Client: The target is an IrrE N-terminal-like domain-containing protein from Butyrivibrio hungatei, or possibly one domain of it. Its sequence is MRDFKVNICGVPHEVVFKDDSFTACETHFGEIKYKECKITLSTGMPPEMEKQTLIHEMVHGFFTHLGYNNLAGDEVLVQSLAQAMAQSFEVKKEL

The starting binder, a 116-residue nanobody, is QVQLQESGGGLVQAGGSLRLSCAASGNISGLEATGWYRQAPGKEREFVAGIAFGRINYADSVKGRFTISRDNAKNTVYLQMNSLKPEDTAVYYCAAFDFQTYRWYWGQGTQVTVSS

Computed backbone of the complex, before any changes:
């Protein structure tokens, strides 16, 4: 896996990978940390699930950055959008 | 919604074996990660074993004694517990992460008691 960055409303976020999906019962397979400008993803996901999970965190970031906190907290909506976007778009990755 | 139901707990003598089952029902199309956790009286819930995307992980305290497996046709995850010790006494919970709803689901727990 290679580290890379993604832009969320003009702000670069570092995408890093970790293997902790099993050891914490409250951990998601992806997480966005706004203060650190970082997205963490669990290792071991198939490429299409990795893409969906990355987009899921980016959609959280989009809604939060744009001020739509109610939508950002709607996990079912965020995941539905991530699934749809993953089928139609590629994530722009930067070094 | 996903519902998880544990079974197979009970009383067993030290050195014995038990096999726990966790049957999943409801909208299970997004279930790619399942595992077992346990909680002894007065202690925090702790990870025991998990399987996701073909990867298996165990807590150090159970490695070599416990085996997790999954039967996709039955939507059931198993925990084979061998060489049981009194410190394995706990309520065992099945847990699964559903990528459709992006949340963890938990069973109600099954009691395992290991007598010395």
């Amino acid at each position: 896996m290679r580290d890379f960055k993604v832009n969320i409303c003009g702000v670069p976020h570092e995408v890093v990978f970790k293997d902790d999906s099993f050891t914490a019962c409250e951990t998601h397979f992806g997480e966005i940390k706004y203060k650190e400008c970082k997205i963490t993803l669990s290792t071991g996901m198939p490429p299409e699930m990795e893409k969906q999970t990355l987009i899921h965190e980016m959609v959280h970031g989009f809604f939060t950055h744009l001020g739509y906190n109610n939508l950002a907290g709607d996990e079912v909506l965020v995941q539905s959008l991530a699934q749809a976007m993953a089928q139609s778009f590629e994530v722009k990755k930067e070094l | 919604q996903v519902q998880l139901q544990e079974s197979g707990g009970g009383l067993v003598q030290a050195g014995g074996s038990l096999r726990l089952s966790c049957a999943a029902s409801g909208n299970i199309s997004g279930l790619e990660a399942t595992g077992w956790y346990r909680q002894a009286p007065g202690k925090e819930r702790e990870f025991v074993a998990g399987i996701a995307f073909g990867r298996i992980n165990y807590a150090d305290s159970v490695k070599g004694r416990f085996t997790i497996s999954r039967d996709n046709a039955k939507n059931t995850v198993y925990l084979q517990m061998n060489s049981l010790k009194p410190e394995d006494t706990a309520v065992y919970y099945c847990a699964a992460f559903d990528f459709q709803t992006y949340r963890w689901y938990w069973g109600q727990g099954t009691q395992v008691t290991v007598s010395s």

Where is the site?

Consultant: It spans target loops around Phe22, Phe29 and Pro46 and helices bearing Met49, His56 and Gln79. Numbering is sequential along each chain, with no antibody scheme, and all mutations are in the binder. Every structure and outcome here is a prediction, not a measurement.

Client: Each round builds on the best design so far, the template. What does p.Ile51Leu/p.Arg55Lys do?

Consultant: In CDR2, Ile51 grazes target Phe22, while Arg55 forms a salt bridge with target Asp19, hydrogen-bonds to Thr43 and lies against Gly44. Affinity is expected to stay about level. Leu51 makes no lasting contact and Lys55 only brushes those partners, so the arginine's bonds seem dispensable.

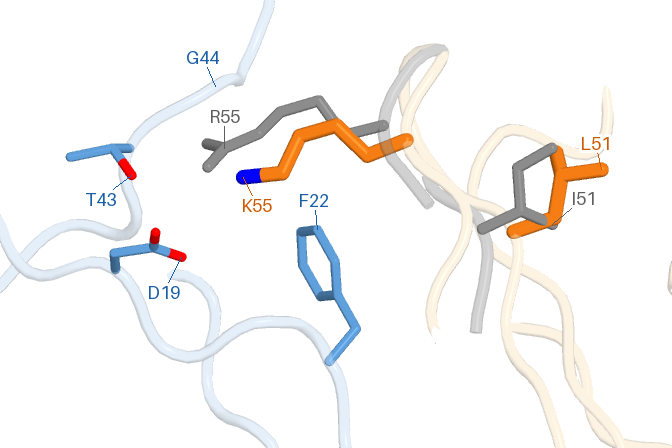
p.Ile51Leu/p.Arg55Lys near target Asp19, Phe22, Thr43 and Gly44, with old side chains gray, new ones orange and target residues blue. Throughout, dashed lines are the polar contacts of just the one model drawn; the text counts only contacts that most of the models share.

Client: And p.Ala52Met/p.Phe53Trp/p.Trp104Tyr?

Consultant: Ala52 meets target Phe22, and Phe53 covers target Met45, Pro46 and Met49. In CDR3, Trp104 hydrogen-bonds to the target's Thr27 backbone. Little change in affinity is expected. Met52 and Trp53 also reach target Phe29, while Tyr104 rests on Glu26 and Thr27, so gains and losses may cancel.

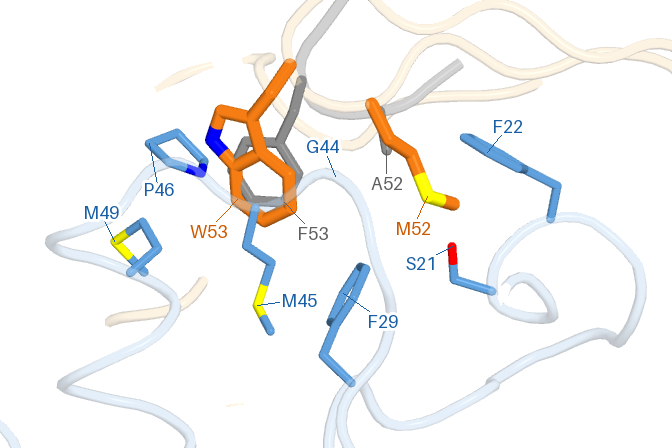
p.Ala52Met/p.Phe53Trp beside target Phe22, Phe29, Met45, Pro46 and Met49.

Client: What about p.Phe53Gly/p.Asn57Lys?

Consultant: Phe53 covers that methionine-proline patch, and Asn57 skims target Phe22. This pair is expected to reduce affinity. No reliable binding arrangement emerges, plausibly because glycine leaves the hydrophobic patch bare.

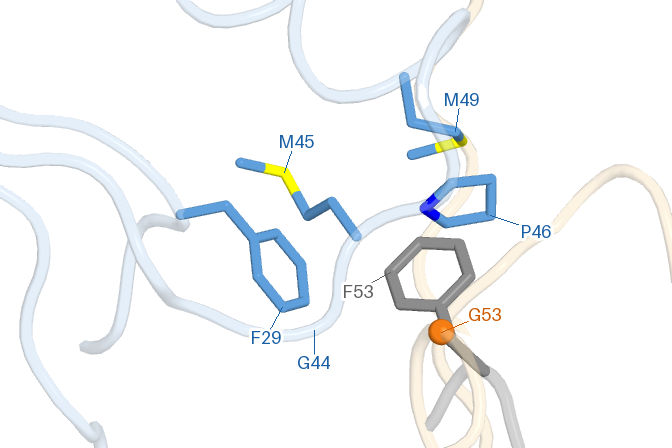
p.Phe53Gly beside target Met45, Pro46 and Met49.

Client: How does p.Phe53Pro/p.Phe97Ile/p.Thr101Ile fare?

Consultant: Besides Phe53, this replaces CDR3's Phe97, which leans on target Phe29, and Thr101, which has no stable partner. Reduced affinity is expected. The binder's placement is uncertain, but losing both aromatic rings is a reasonable suspect.

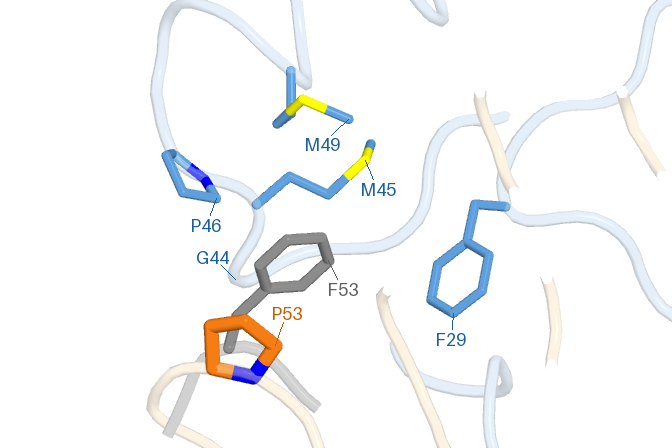
p.Phe53Pro near target Met45, Pro46 and Met49, overlaid on the template's pose.

Client: Take p.Asn57Ile/p.Tyr102Trp.

Consultant: Asn57 skims target Phe22. In CDR3, Tyr102 sits against target His28, His56 and Gln79, hydrogen-bonding to Glu57 and the Gly30 backbone. The pair is expected to enhance affinity and becomes the template. Ile57 settles onto Phe22. Trp102 trades those hydrogen bonds for one to His56 and also reaches target Thr53 and Glu75. Better nonpolar coverage at either position could be responsible.

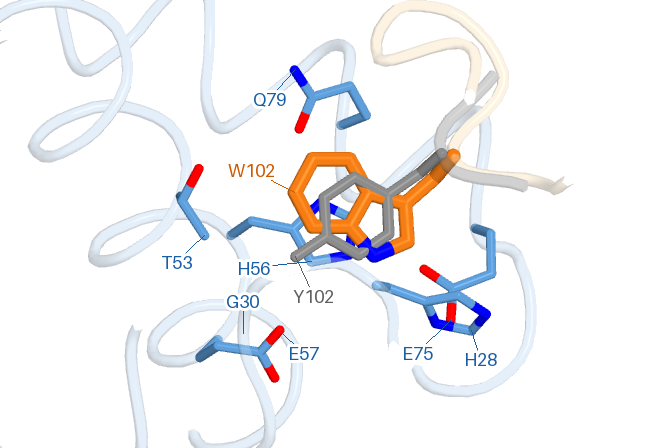
p.Tyr102Trp among target His28, Thr53, His56, Glu57, Glu75 and Gln79.

Client: What happens with p.Phe97Leu/p.Trp102Lys?

Consultant: Phe97 now touches target His28 and Phe29, and Trp102 lies against the helices. The mutations are expected to reduce affinity sharply. No dependable complex is predicted. A flexible lysine probably cannot replace the broad indole ring, even with acidic residues nearby, though Leu97 may contribute.

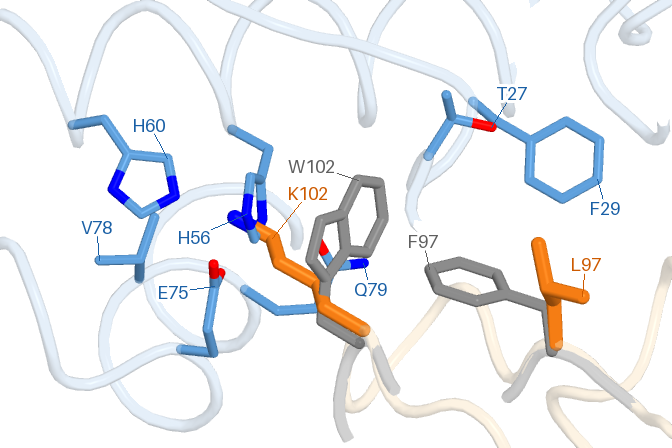
p.Phe97Leu/p.Trp102Lys near target Phe29, His56, Glu75 and Gln79, overlaid on the template's pose.

Client: And p.Phe53His/p.Trp104Tyr?

Consultant: Phe53 covers its patch, while Trp104 contacts target Phe22 and Cys25 and hydrogen-bonds to the Cys25 and Thr27 backbone. Expect much lower affinity. The docking is unresolved. Tyr104 appears in an earlier neutral round, so suspicion leans toward polar His53, although the template differs.

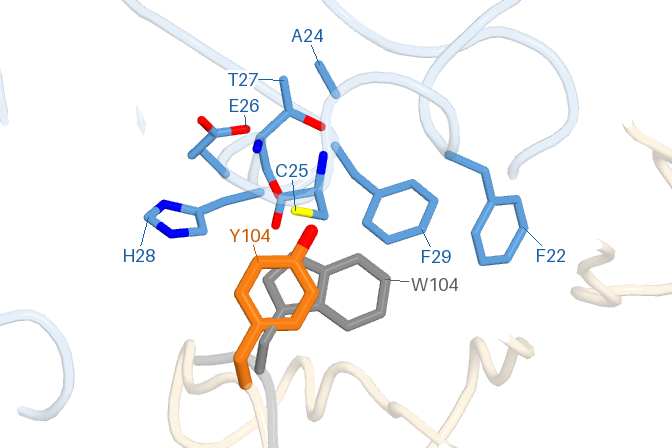
p.Trp104Tyr near target Phe22, Cys25 and Thr27, overlaid on the template's pose.

Client: What of p.Gly50Arg/p.Phe53Tyr?

Consultant: Gly50 in CDR2 lies just within reach of target Phe22, and Phe53 is on its usual patch. This is expected to reduce affinity. Tyr53 keeps the patch, but Arg50 only grazes target Asp20 and Phe29, and binder Ala52 and Ile57 lose Phe22. The bulky arginine may crowd them off.

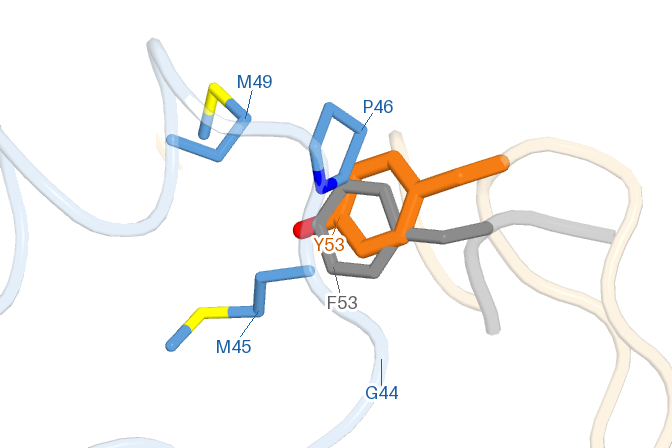
p.Phe53Tyr beside target Met45, Pro46 and Met49.

Client: How about p.Thr34Ile/p.Trp102Thr/p.Trp104Leu?

Consultant: Thr34 in CDR1 brushes target Phe22, Trp102 meets the helices, and Trp104 lines the target's Cys25 loop. A steep reduction in affinity is expected. No trustworthy pose results. Threonine seems too small to span Trp102's site, but nothing separates the three mutations.

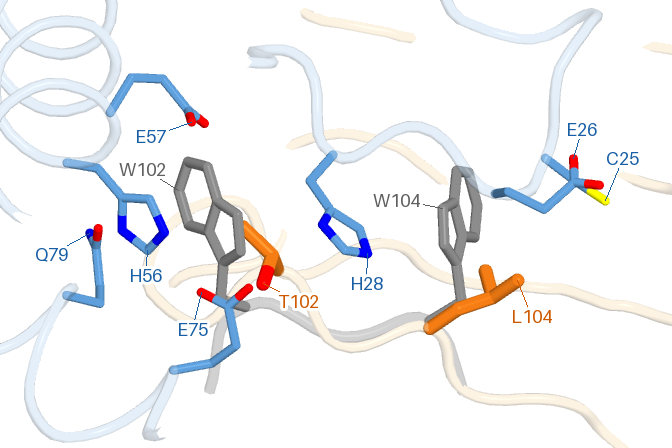
p.Trp102Thr/p.Trp104Leu near target Cys25, Glu26, His56 and Gln79, overlaid on the template's pose.

Client: Consider p.Gly35Ile/p.Phe53Asp/p.Trp104His.

Consultant: Gly35 in CDR1 hardly reaches target Phe22, while Phe53 and Trp104 sit as before. These are expected to reduce affinity greatly. The binder finds no convincing position. Aspartate would put a charge against hydrophobic surface, and Ile35 may need room that glycine does not.

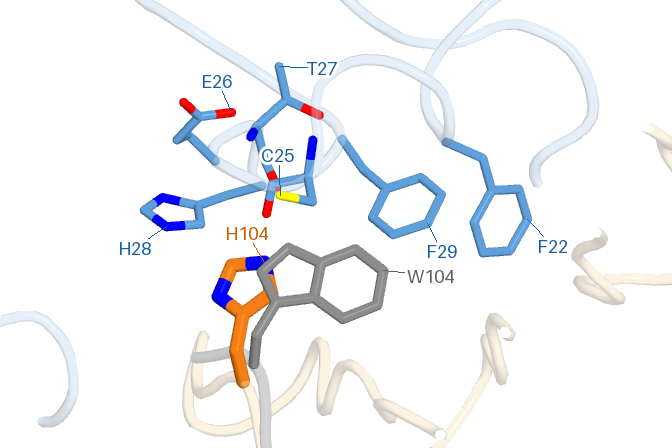
p.Trp104His near target Phe22, Cys25 and Thr27, overlaid on the template's pose.

Client: What does p.Phe97Leu/p.Phe99Met give?

Consultant: Both CDR3 rings press on target Phe29. Phe97 also meets target His28, while Phe99 meets Met49 and hydrogen-bonds through its backbone to Gln79. Affinity is expected to fall considerably. The predicted geometry is unreliable, but both replacements are hydrophobic, suggesting that ring shape matters in at least one position.

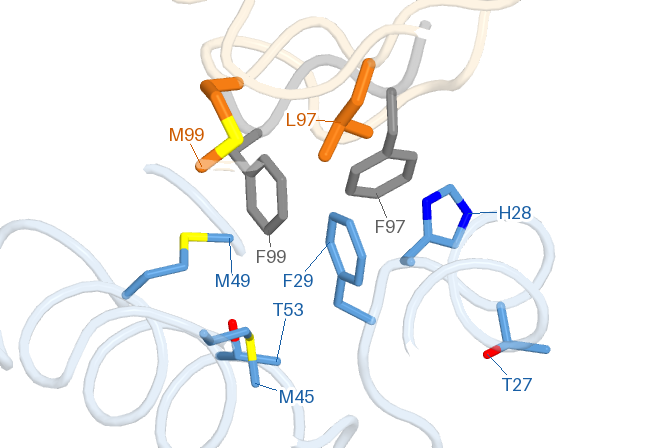
p.Phe97Leu/p.Phe99Met near target His28, Phe29 and Met49.

Client: And p.Ala52Leu/p.Trp102His?

Consultant: Ala52 rests on target Phe22, and Trp102 reaches from target His28 to Glu75 and Gln79. The pair is expected to reduce affinity severely. No clear binding mode remains. Since position 52 takes methionine in a neutral round, the smaller, more polar His102 is the likelier cause.

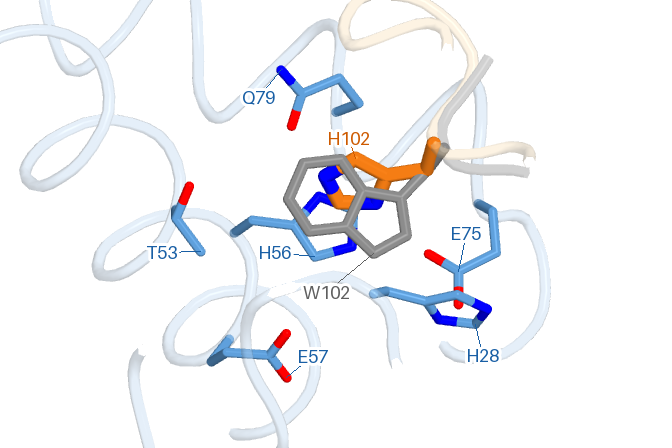
p.Trp102His near target His28, His56, Glu75 and Gln79, overlaid on the template's pose.

Client: What about p.Arg55Thr/p.Phe97Asn?

Consultant: In this template Arg55 just lies against target Gly44, and Phe97 against His28 and Phe29. Lower affinity is expected. Thr55 loses contact, while Asn97 still touches Phe29. Binder Phe53 and Trp102 gain Phe29 and Glu32 gains Met49, but Trp102 loses His28 and its His56 hydrogen bond, and Trp104 loses Phe22. Phe97's ring may therefore help position its neighbors.

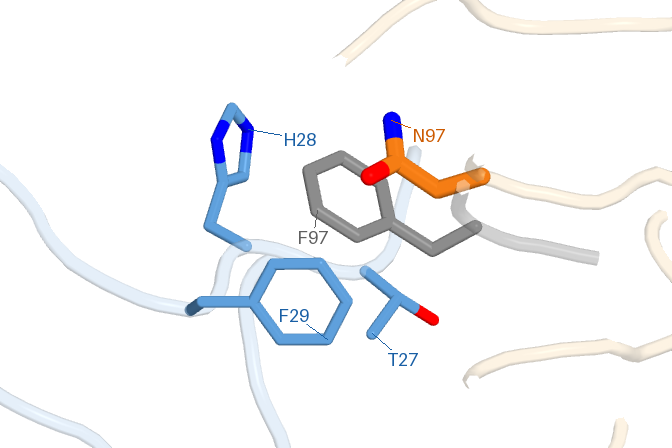
p.Phe97Asn beside target Thr27, His28 and Phe29.

Client: How does p.Glu32Tyr/p.Gln100Asn do?

Consultant: Glu32 in CDR1 has no lasting partner, and Gln100 in CDR3 skims target Gln79 and Gln83. Enhanced affinity is expected, making this the template. Tyr32 lies against target Met49, and Asn100 hydrogen-bonds to Gln83. A ring suits methionine and the shorter amide may align better, so either could help.

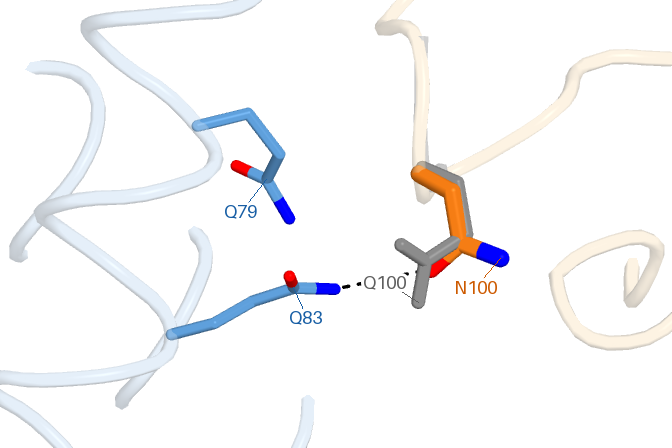
p.Gln100Asn beside target Gln79 and Gln83.

Client: Then p.Tyr32Glu/p.Asn100Leu?

Consultant: Tyr32 touches target Met49, and Asn100 bonds to target Gln83. Replacing them is expected to reduce affinity. Glu32 again lacks a partner, and Leu100, whose side chain cannot hydrogen-bond, merely brushes the glutamines. This supports the value of at least one lost contact.

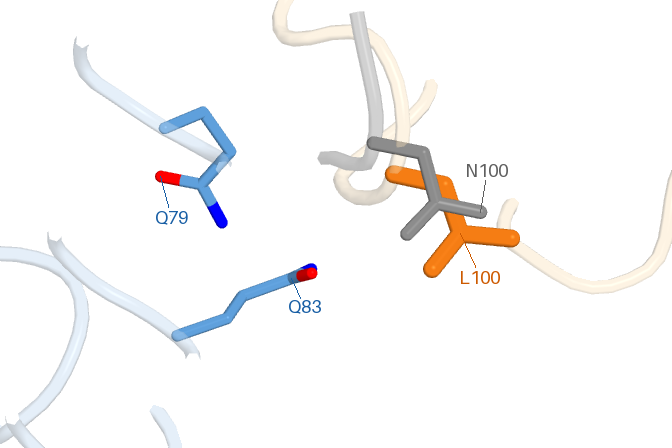
p.Asn100Leu beside target Gln79 and Gln83.

Client: What does p.Ile56Pro/p.Ile57Lys/p.Trp104Leu do?

Consultant: Ile56 in CDR2 has no steady contact, Ile57 touches target Phe22, and Trp104 now touches Phe22 and Phe29. The combination is expected to enhance affinity and becomes the template. Pro56 stays clear, Lys57 keeps Phe22, and Leu104 meets target Glu26. Binder Ala33 loses Phe22, but framework Tyr37 gains target Ala24 and hydrogen bonds to Thr27 and the Glu26 backbone. Smaller Leu104 may let that loop approach the framework. Lys57 and Leu104 also occur in earlier losing rounds, so their companions or context probably matter there.

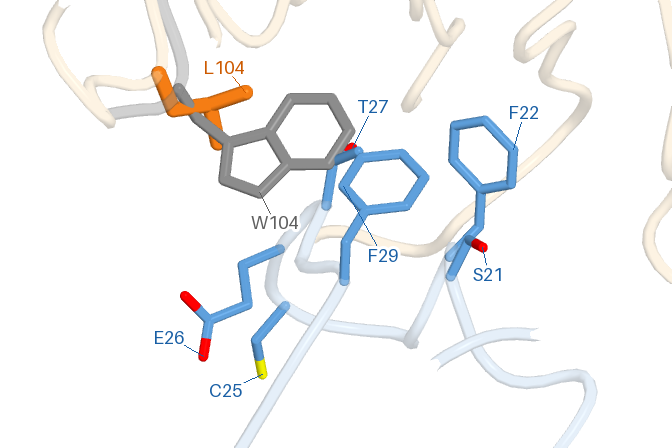
p.Trp104Leu near target Phe22, Glu26, Thr27 and Phe29.

Client: And p.Ile51Pro/p.Phe53Tyr/p.Phe99His?

Consultant: Ile51 grazes target Phe22, Phe53 covers its patch, and Phe99 bridges target Phe29 and Met49. A large reduction in affinity is expected. The complex cannot be placed with confidence. Proline may distort the strand entering CDR2, and histidine may be too polar for Phe99's surroundings.

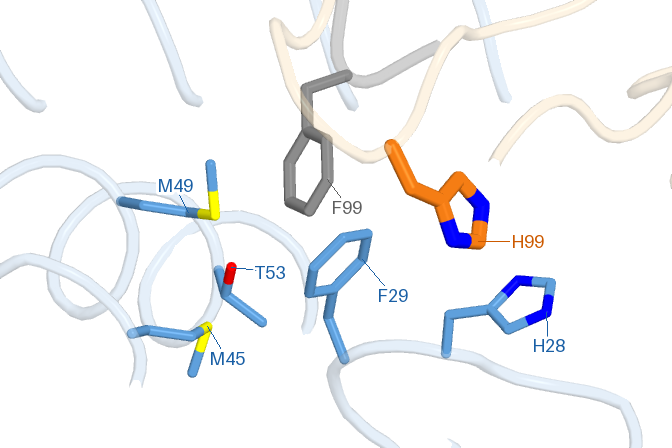
p.Phe99His near target Phe29, Met45 and Met49.

Client: Which design is best overall?

Consultant: The one carrying p.Glu32Tyr/p.Ile56Pro/p.Asn57Lys/p.Gln100Asn/p.Tyr102Trp/p.Trp104Leu. It is expected to enhance affinity greatly over the start, with a moderately confident interface. Its sequence is QVQLQESGGGLVQAGGSLRLSCAASGNISGLYATGWYRQAPGKEREFVAGIAFGRPKYADSVKGRFTISRDNAKNTVYLQMNSLKPEDTAVYYCAAFDFNTWRLYWGQGTQVTVSS

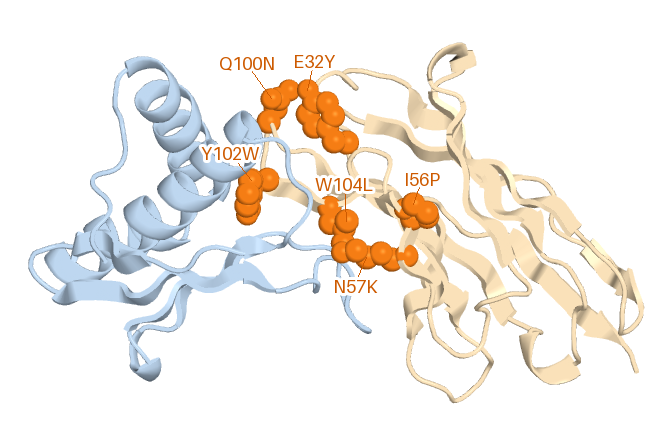
The whole final complex, with the target pale blue, the binder pale orange and side chains differing from the start as orange spheres.

Client: So what does this target want?

Consultant: The predictions favor an aromatic core: binder Phe53 on target Met45, Pro46 and Met49, Phe97 and Phe99 around target Phe29, and Trp102 against the helices at His56 and Gln79. At the edges, they favor Tyr32 on target Met49, Asn100 bonding to target Gln83, and framework Tyr37 along the Cys25 loop, with Leu104 nearby. Binder position 57 can meet target Phe22 with isoleucine or lysine, and Arg55's salt bridge appears optional. They disfavor small, polar or charged replacements in the core, aliphatic substitutes for the Phe97 and Phe99 pair, and probably bulk at binder Gly35 or Gly50. Every round combines mutations, so each single-position preference remains an inference.